# Side-chain replacements in a minibinder against ComJ

A loop leucine, contacted from several parts of the binder, was the most distinctive residue of the site on competence protein J (ComJ) from Hyphomicrobiales. All structures and binding effects described here came from a predictive model, not from laboratory tests.

Target sequence: MIEFPLAVLYTQIQAFRAKLPRAGSLWTDDHVAQGFAWRPETVAFGVPDHDGQCVLQAAVADAPYSLADAVLWAVAVPFEVTTGKVSVGTVLNTRDLDVPVGRYSLVFEAWPGRERAGETYAFMLRLLFCPDAAPDFAILRKGEEITTDVVLRRDADPA

Starting design, a helical 81-residue minibinder: MTQPAYVFYDMFSPHRDDPKAHRKIIKLARANIPLMQTENLESLLEAVEAILREPYPSEEVRRELEEMRREVEEELRRQAQ

Co-folded model of the target and the binder:
Amino acid sequence: MIEFPLAVLYTQIQAFRAKLPRAGSLWTDDHVAQGFAWRPETVAFGVPDHDGQCVLQAAVADAPYSLADAVLWAVAVPFEVTTGKVSVGTVLNTRDLDVPVGRYSLVFEAWPGRERAGETYAFMLRLLFCPDAAPDFAILRKGEEITTDVVLRRDADPA
Amino acid sequence: MTQPAYVFYDMFSPHRDDPKAHRKIIKLARANIPLMQTENLESLLEAVEAILREPYPSEEVRRELEEMRREVEEELRRQAQ
Repeated sequence: MIEFPLAVLYTQIQAFRAKLPRAGSLWTDDHVAQGFAWRPETVAFGVPDHDGQCVLQAAVADAPYSLADAVLWAVAVPFEVTTGKVSVGTVLNTRDLDVPVGRYSLVFEAWPGRERAGETYAFMLRLLFCPDAAPDFAILRKGEEITTDVVLRRDADPA
Repeated sequence: MTQPAYVFYDMFSPHRDDPKAHRKIIKLARANIPLMQTENLESLLEAVEAILREPYPSEEVRRELEEMRREVEEELRRQAQ
């Protein structure tokens, strides 16, 4: 598990194969509505404009996934890990997580912000790699940030 | 260059004739310097140096990039201790 503060850039956070060149993707209105832009080995998840910082936590799941009541919005995407290392964060501020090679449902969750050690965080953000032999795209909770009930675009063009 | 390492260059270069955009991007990056790990800082430094070799940044933008370069170098020294 890793956990670190970050300032969200371009209203998104990313997960991508460590060292993947040019991991960014082009966002269409459909991607904005569904809250993510995905392509093989790289995905970005939308975070609305806010002041201040967030905390990003990333982990490999050790139990079956369960969506907690406090989660504001959440999506799941398929994610295949090919090298055993995934980078997570913003375009400027990343950390690497060791993730065993395999297939995952990668779940992004946004939680209510909180105060920690004298800092006020706008959102607590979580990436969870859940082992899954047949992962699929899903909108697990819309909240106010996702404006579609269904996944509109499965993939994105590279930026 | 790895993608995270070179991303600052790619944030900057599409705005060749827009010093206002340049200054906004520099401000965002400077705020991140204390939060960045060593590998990201080294990559940011390399990107700043590449931009400083370009002809398009205005004189004011160049001064701000040089200030940011010094801040990145200082943070790298702090992390090395």

## The edges of the site and helix 1

The first design combined D10Y/L35R/E39F. Binder Asp10 (helix 1) and Glu39 (helix 3) had formed salt bridges with target Arg22 and Lys19, while Leu35 (helix 2) lay against target Leu6 and hydrogen-bonded to the Arg95 backbone. The replacements were predicted to strongly disfavor complex formation. No reliable pose emerged, perhaps because acidic partners for the target's basic residues were removed, and the starting design was kept.

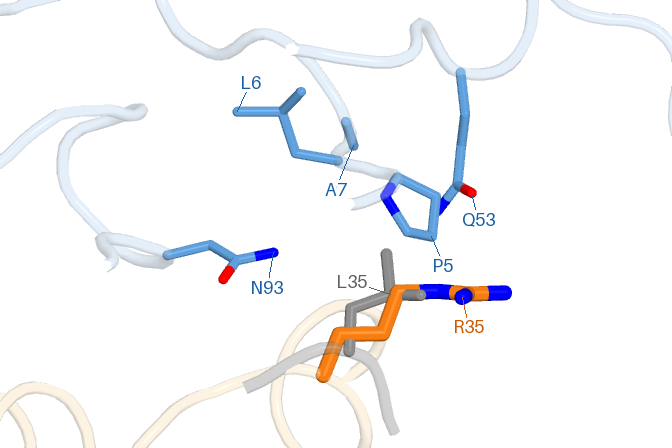
L35R near target Pro5, Leu6 and Gln53, with the old side chain gray, the new one orange and target residues blue. Each close-up shows one of several predicted models, with close polar atoms joined by dashes; the text goes by what most predictions agree on, which may be fewer bonds.

P4F replaced a helix 1 proline that only grazed target Val91. The model expected binding to rise sharply, and this became the best design so far. Phe4 packed against target Phe16 and Thr94, probably burying surface that proline could not reach. Binder Lys24 also gained a salt bridge with target Asp49.

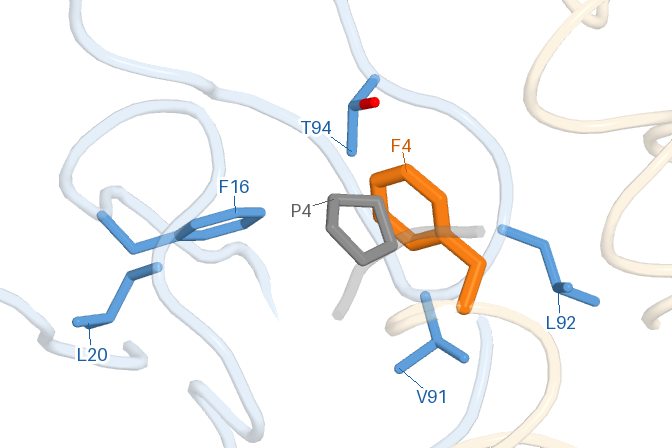
P4F with target Phe16, Val91 and Thr94.

## Around the Leu92 loop

F4N/N40D/L44F replaced that phenylalanine and two helix 3 residues. Both Asn40 and Leu44 had touched target Leu92, and Asn40 also hydrogen-bonded to Thr94 and its backbone. With these replacements, predicted binding was stronger than for the best design so far, and all were carried forward. Asn4 now contacted target Leu92, while Asp40 and Phe44 kept their predecessors' partners. A larger side chain at position 44 may have covered Leu92 better, but no replacement could be credited alone.

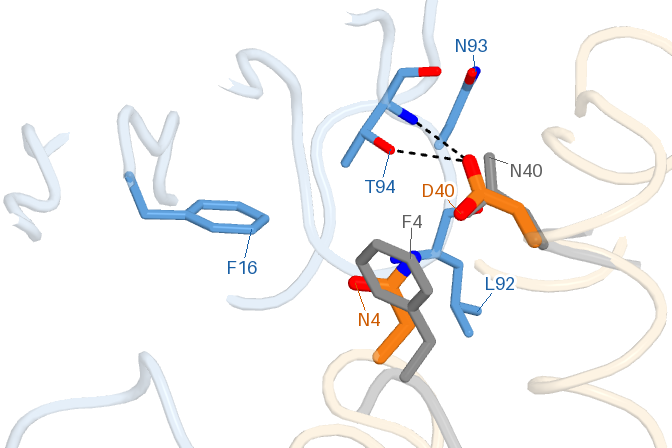
N40D and F4N with target Phe16, Leu92 and Thr94.

N32Q lengthened a helix 2 asparagine that packed against target Ala7 and Asn93, hydrogen-bonding to the backbone of the former and to Asn93 itself. Modeling suggested that the binder lost much of its affinity, and the replacement was dropped. No dependable pose was found; the extra methylene may have been hard to fit between these target loops.

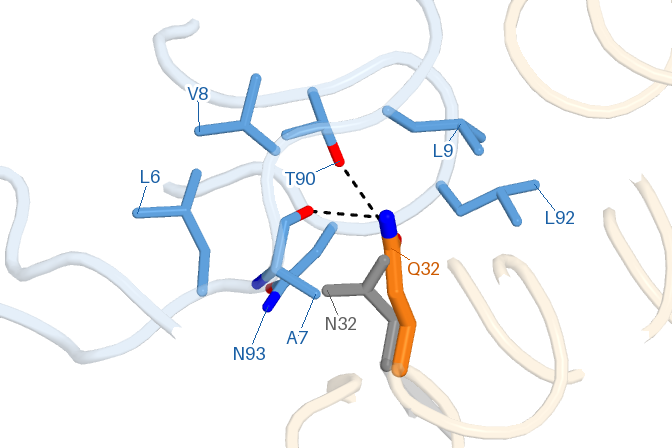
N32Q with target Ala7, Leu9 and Asn93.

F8W/N32Q/F44Y added two aromatic replacements to the same lengthening. Phe8 (helix 1) had rested on target Leu9 and Leu92, Asn32 on Ala7 and Asn93, and Phe44 on Leu92. The computed verdict was much worse, and the design was set aside. Its pose was uncertain, and because N32Q alone had a similar effect, little could be learned about the aromatics.

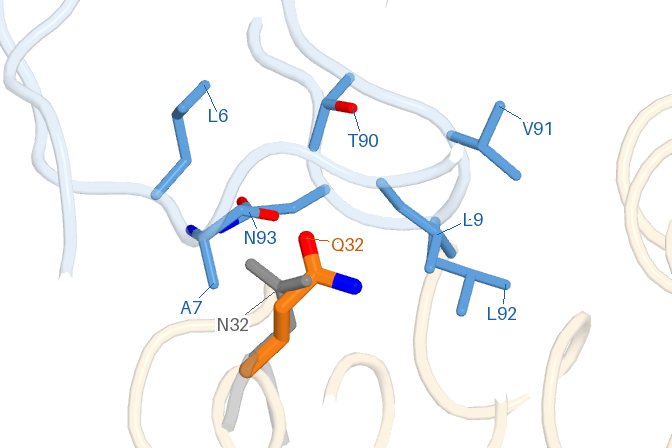
N32Q, with the variant laid onto the earlier design's pose, near target Ala7 and Asn93.

M36F/Q37N altered the binder loop between helices 2 and 3, where Met36 contacted target Leu92 and Asn93, and Gln37 lay along Arg95. The pair was predicted to weigh heavily against complex formation and was not kept. The model could not place the binder reliably. A rigid ring may have fitted poorly, or the shorter amide may have fallen short of Arg95.

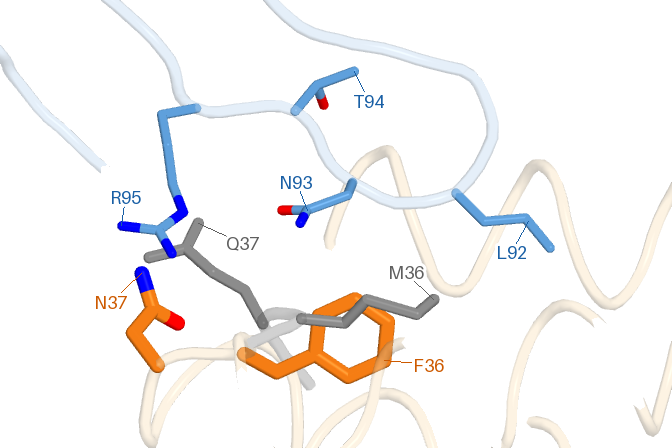
M36F and Q37N with target Leu92, Asn93 and Arg95.

## Helices 1 and 2

Y6E/F12Q changed helix 1, where Tyr6 packed on and hydrogen-bonded to target Arg22, and Phe12 had no consistent partner. The model expected binding to hold, so the best design so far stood. Glu6 only brushed target Arg22, forming no salt bridge despite its charge, and Gln12 grazed Tyr10. A new contact between binder Gln3 and target Leu20 may have offset the loss.

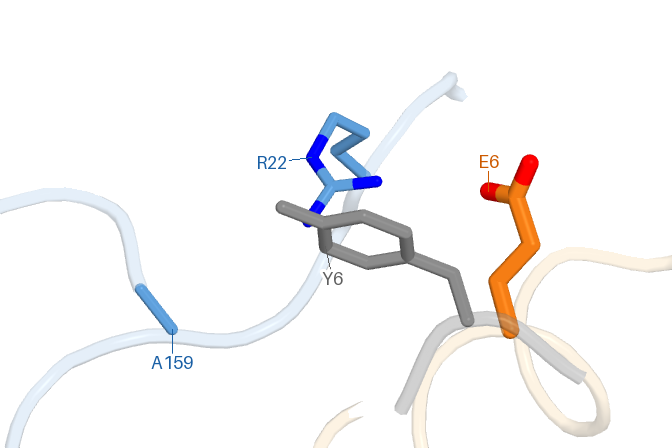
Y6E with target Arg22 and Ala159.

H22Q/L35Y changed helix 2. His22 had no stable target contact, whereas Leu35 touched target Pro5 and Leu6 and hydrogen-bonded to the Arg95 backbone. With both in place, modeled binding was stronger, and the pair was adopted. Gln22 remained unengaged, and Tyr35 kept the Pro5 and Arg95 interactions. Backbone hydrogen bonds appeared from binder Phe12 to target Tyr10 and from binder Ala31 to target Gln53. The binder may have seated more closely, though neither replacement was tested alone.

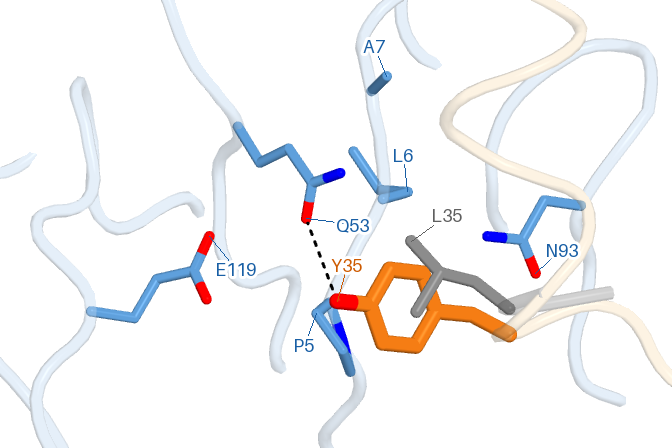
L35Y with target Pro5, Leu6 and Gln53.

N32Q was then applied to this new background, again replacing the asparagine bonded to target Ala7 and Asn93. The model indicated a large loss of affinity, and Asn32 stayed. Gln32 kept the hydrogen bonds but no longer packed on Asn93. Binder Phe8 and Phe12 lost their hold on target Tyr10, although Met11 gained a backbone bond to it. The longer side chain apparently preserved its own bonds at the expense of helix 1.

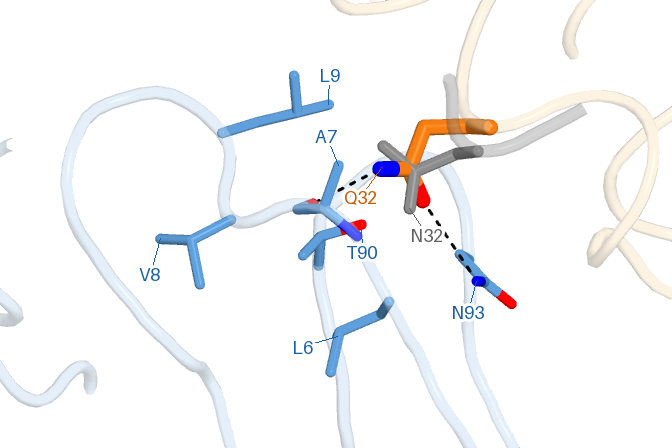
N32Q with target Ala7, Val8 and Asn93.

D10E/N32Q lengthened both Asp10, the partner of target Arg22, and Asn32, the partner of target Ala7 and Asn93. In brief, the prediction was far worse, and neither was retained. Glu10 lost the salt bridge. Gln32 reached target Leu6 and Gln53, but binder Ala31, Tyr35 and Met36 each gave up an interaction. Preserving charge and functional group was seemingly not enough when reach changed.

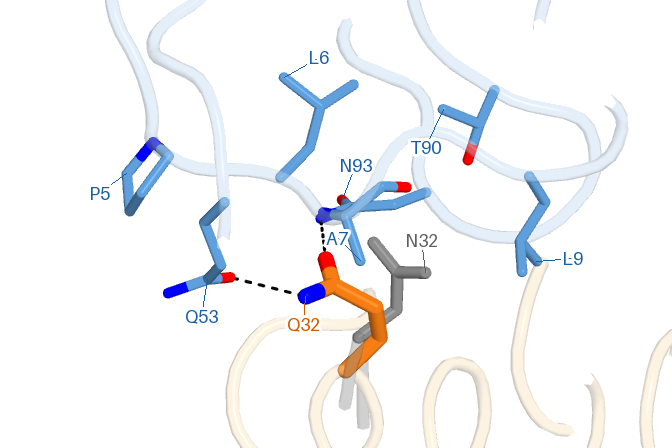
N32Q with target Leu6, Ala7, Gln53 and Asn93.

S13A replaced a helix 1 serine with no persistent target contact. It was predicted to leave complex formation essentially unaffected and was not carried forward. Ala13 was equally unengaged, consistent with a position outside the interface.

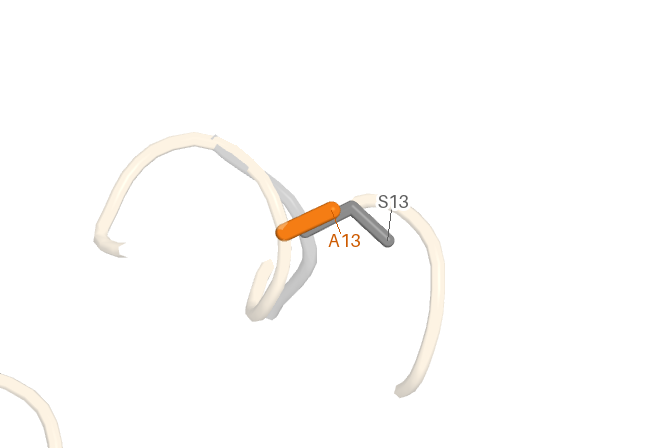
S13A, with no target residue close enough to be drawn.

## The nonpolar contacts and their neighbors

F44Y added a hydroxyl to the helix 3 ring resting on target Leu92. The model expected binding to fall, and Phe44 was kept. Tyr44 hydrogen-bonded to the Leu92 backbone, and the pose shifted. Binder Asn4 gained contacts along target Leu92 to Thr94, but Gln3 left target Pro21, Val7 left Val91, and Phe8 lost its backbone bond to Tyr10. Satisfying the hydroxyl probably cost more than it returned.

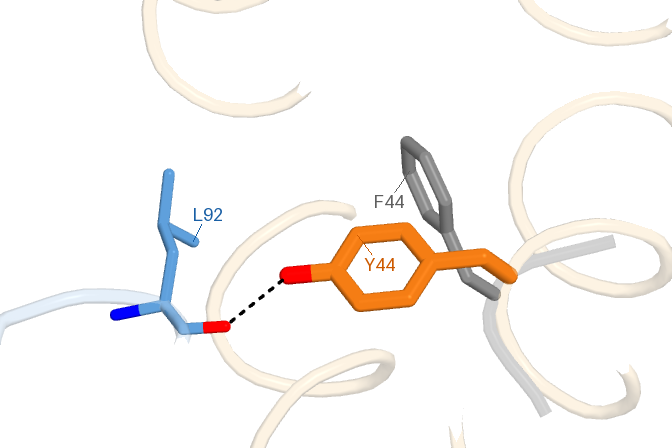
F44Y at target Leu92, with the old binder laid onto the new pose.

In Q3R/F8L/Y35F, the outgoing Gln3 had touched target Pro21; Phe8 had covered target Tyr10, Val91 and Leu92; and Tyr35 had lain on target Pro5. Predicted binding was weaker than for the best design so far, which stood. Arg3 scarcely reached Pro21, Leu8 retained only Leu92, and binder Phe12 lost its bond to target Tyr10. Phe35 kept its predecessor's contacts and added target Gln53. The smaller side chain at position 8 was a plausible but unisolated cause.

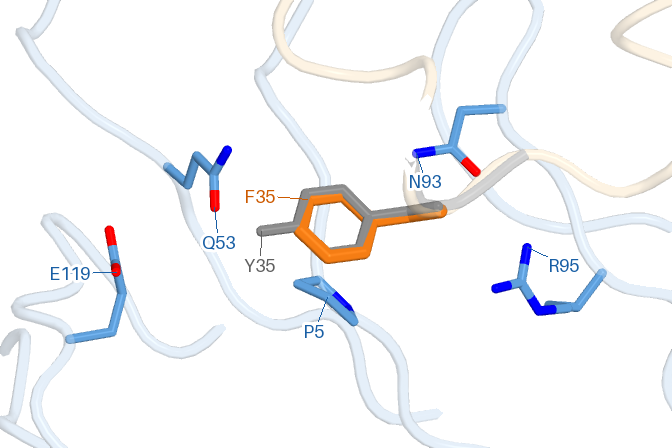
Y35F with target Pro5, Gln53 and Arg95.

M36L replaced the loop methionine against target Leu92 and Asn93. Modeling pointed to a steep loss of affinity, and the methionine stayed. Leu36 kept both partners, but binder Phe8 and Asp40 lost target Leu92, and Ala31 lost its bond to target Gln53. As may have happened with phenylalanine, a branched, less flexible side chain seemed to disturb the surrounding fit.

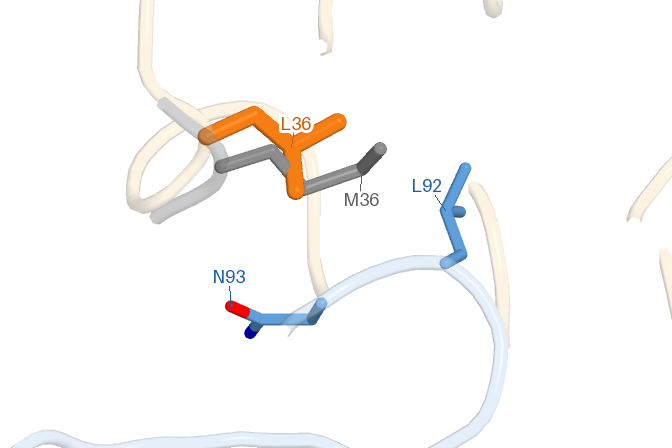
M36L with target Leu92 and Asn93.

F44M exchanged the ring on target Leu92 for a flexible chain. The computed result was far worse, and the design was discarded. No trustworthy pose remained. A flat ring may support this contact better, although the similarly sized leucine had allowed a pose in earlier designs.

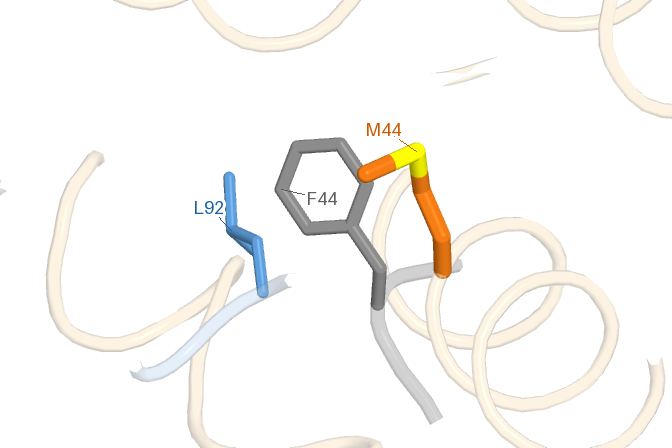
F44M with target Leu92.

N32Q/F44Y replaced both the asparagine at target Ala7 and Asn93 and the ring on target Leu92. The combination was predicted to strongly disfavor complex formation and was not adopted. Gln32 kept its hydrogen bonds and added target Leu9, while Tyr44 bonded to the Leu92 backbone. The pose shifted with the same helix 1 losses as for F44Y alone, so neither replacement appeared to compensate for the other.

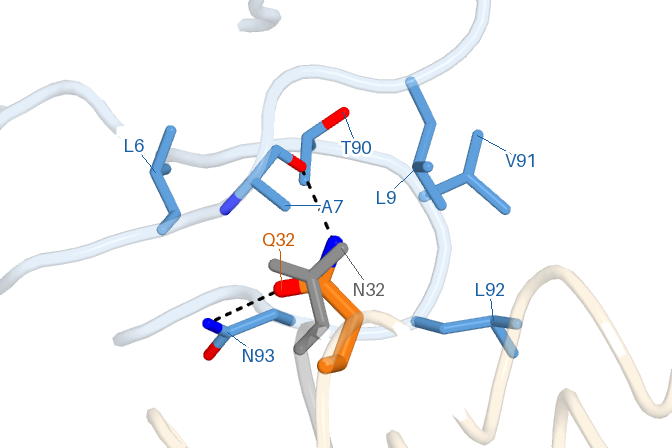
N32Q with target Ala7, Leu9 and Asn93.

## What the target favored

The best design overall carried P4N/H22Q/L35Y/N40D/L44F. It had a confidently modeled interface and was predicted to bind far better than the starting design.

Final sequence: MTQNAYVFYDMFSPHRDDPKAQRKIIKLARANIPYMQTEDLESFLEAVEAILREPYPSEEVRRELEEMRREVEEELRRQAQ

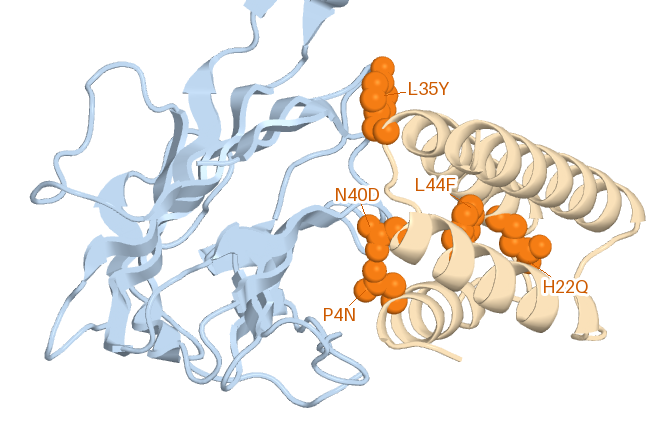
The final complex, with the target pale blue, the binder pale orange and side chains that differ from the start as orange spheres.

The predictions favored nonpolar cover for target Leu92 from binder Phe8, Met36 and Phe44, with Phe8 also spanning target Tyr10 and Val91. They favored a short amide at binder position 32, bonded to target Ala7 and Asn93. The best design also placed Asp40 at target Thr94 and Tyr35 on target Pro5, though both arrived alongside other replacements. At the edges, binder Asp10, Glu39 and Lys24 paired with target Arg22, Lys19 and Asp49. Positions 6, 12 and 13 tolerated the replacements tried.

The predictions argued against glutamine at position 32, leucine at 36, and tyrosine or methionine at 44. Even conservative replacements that kept or added a local contact could cost contacts elsewhere, so the model favored side chains whose length and shape preserved the seating of the whole binder.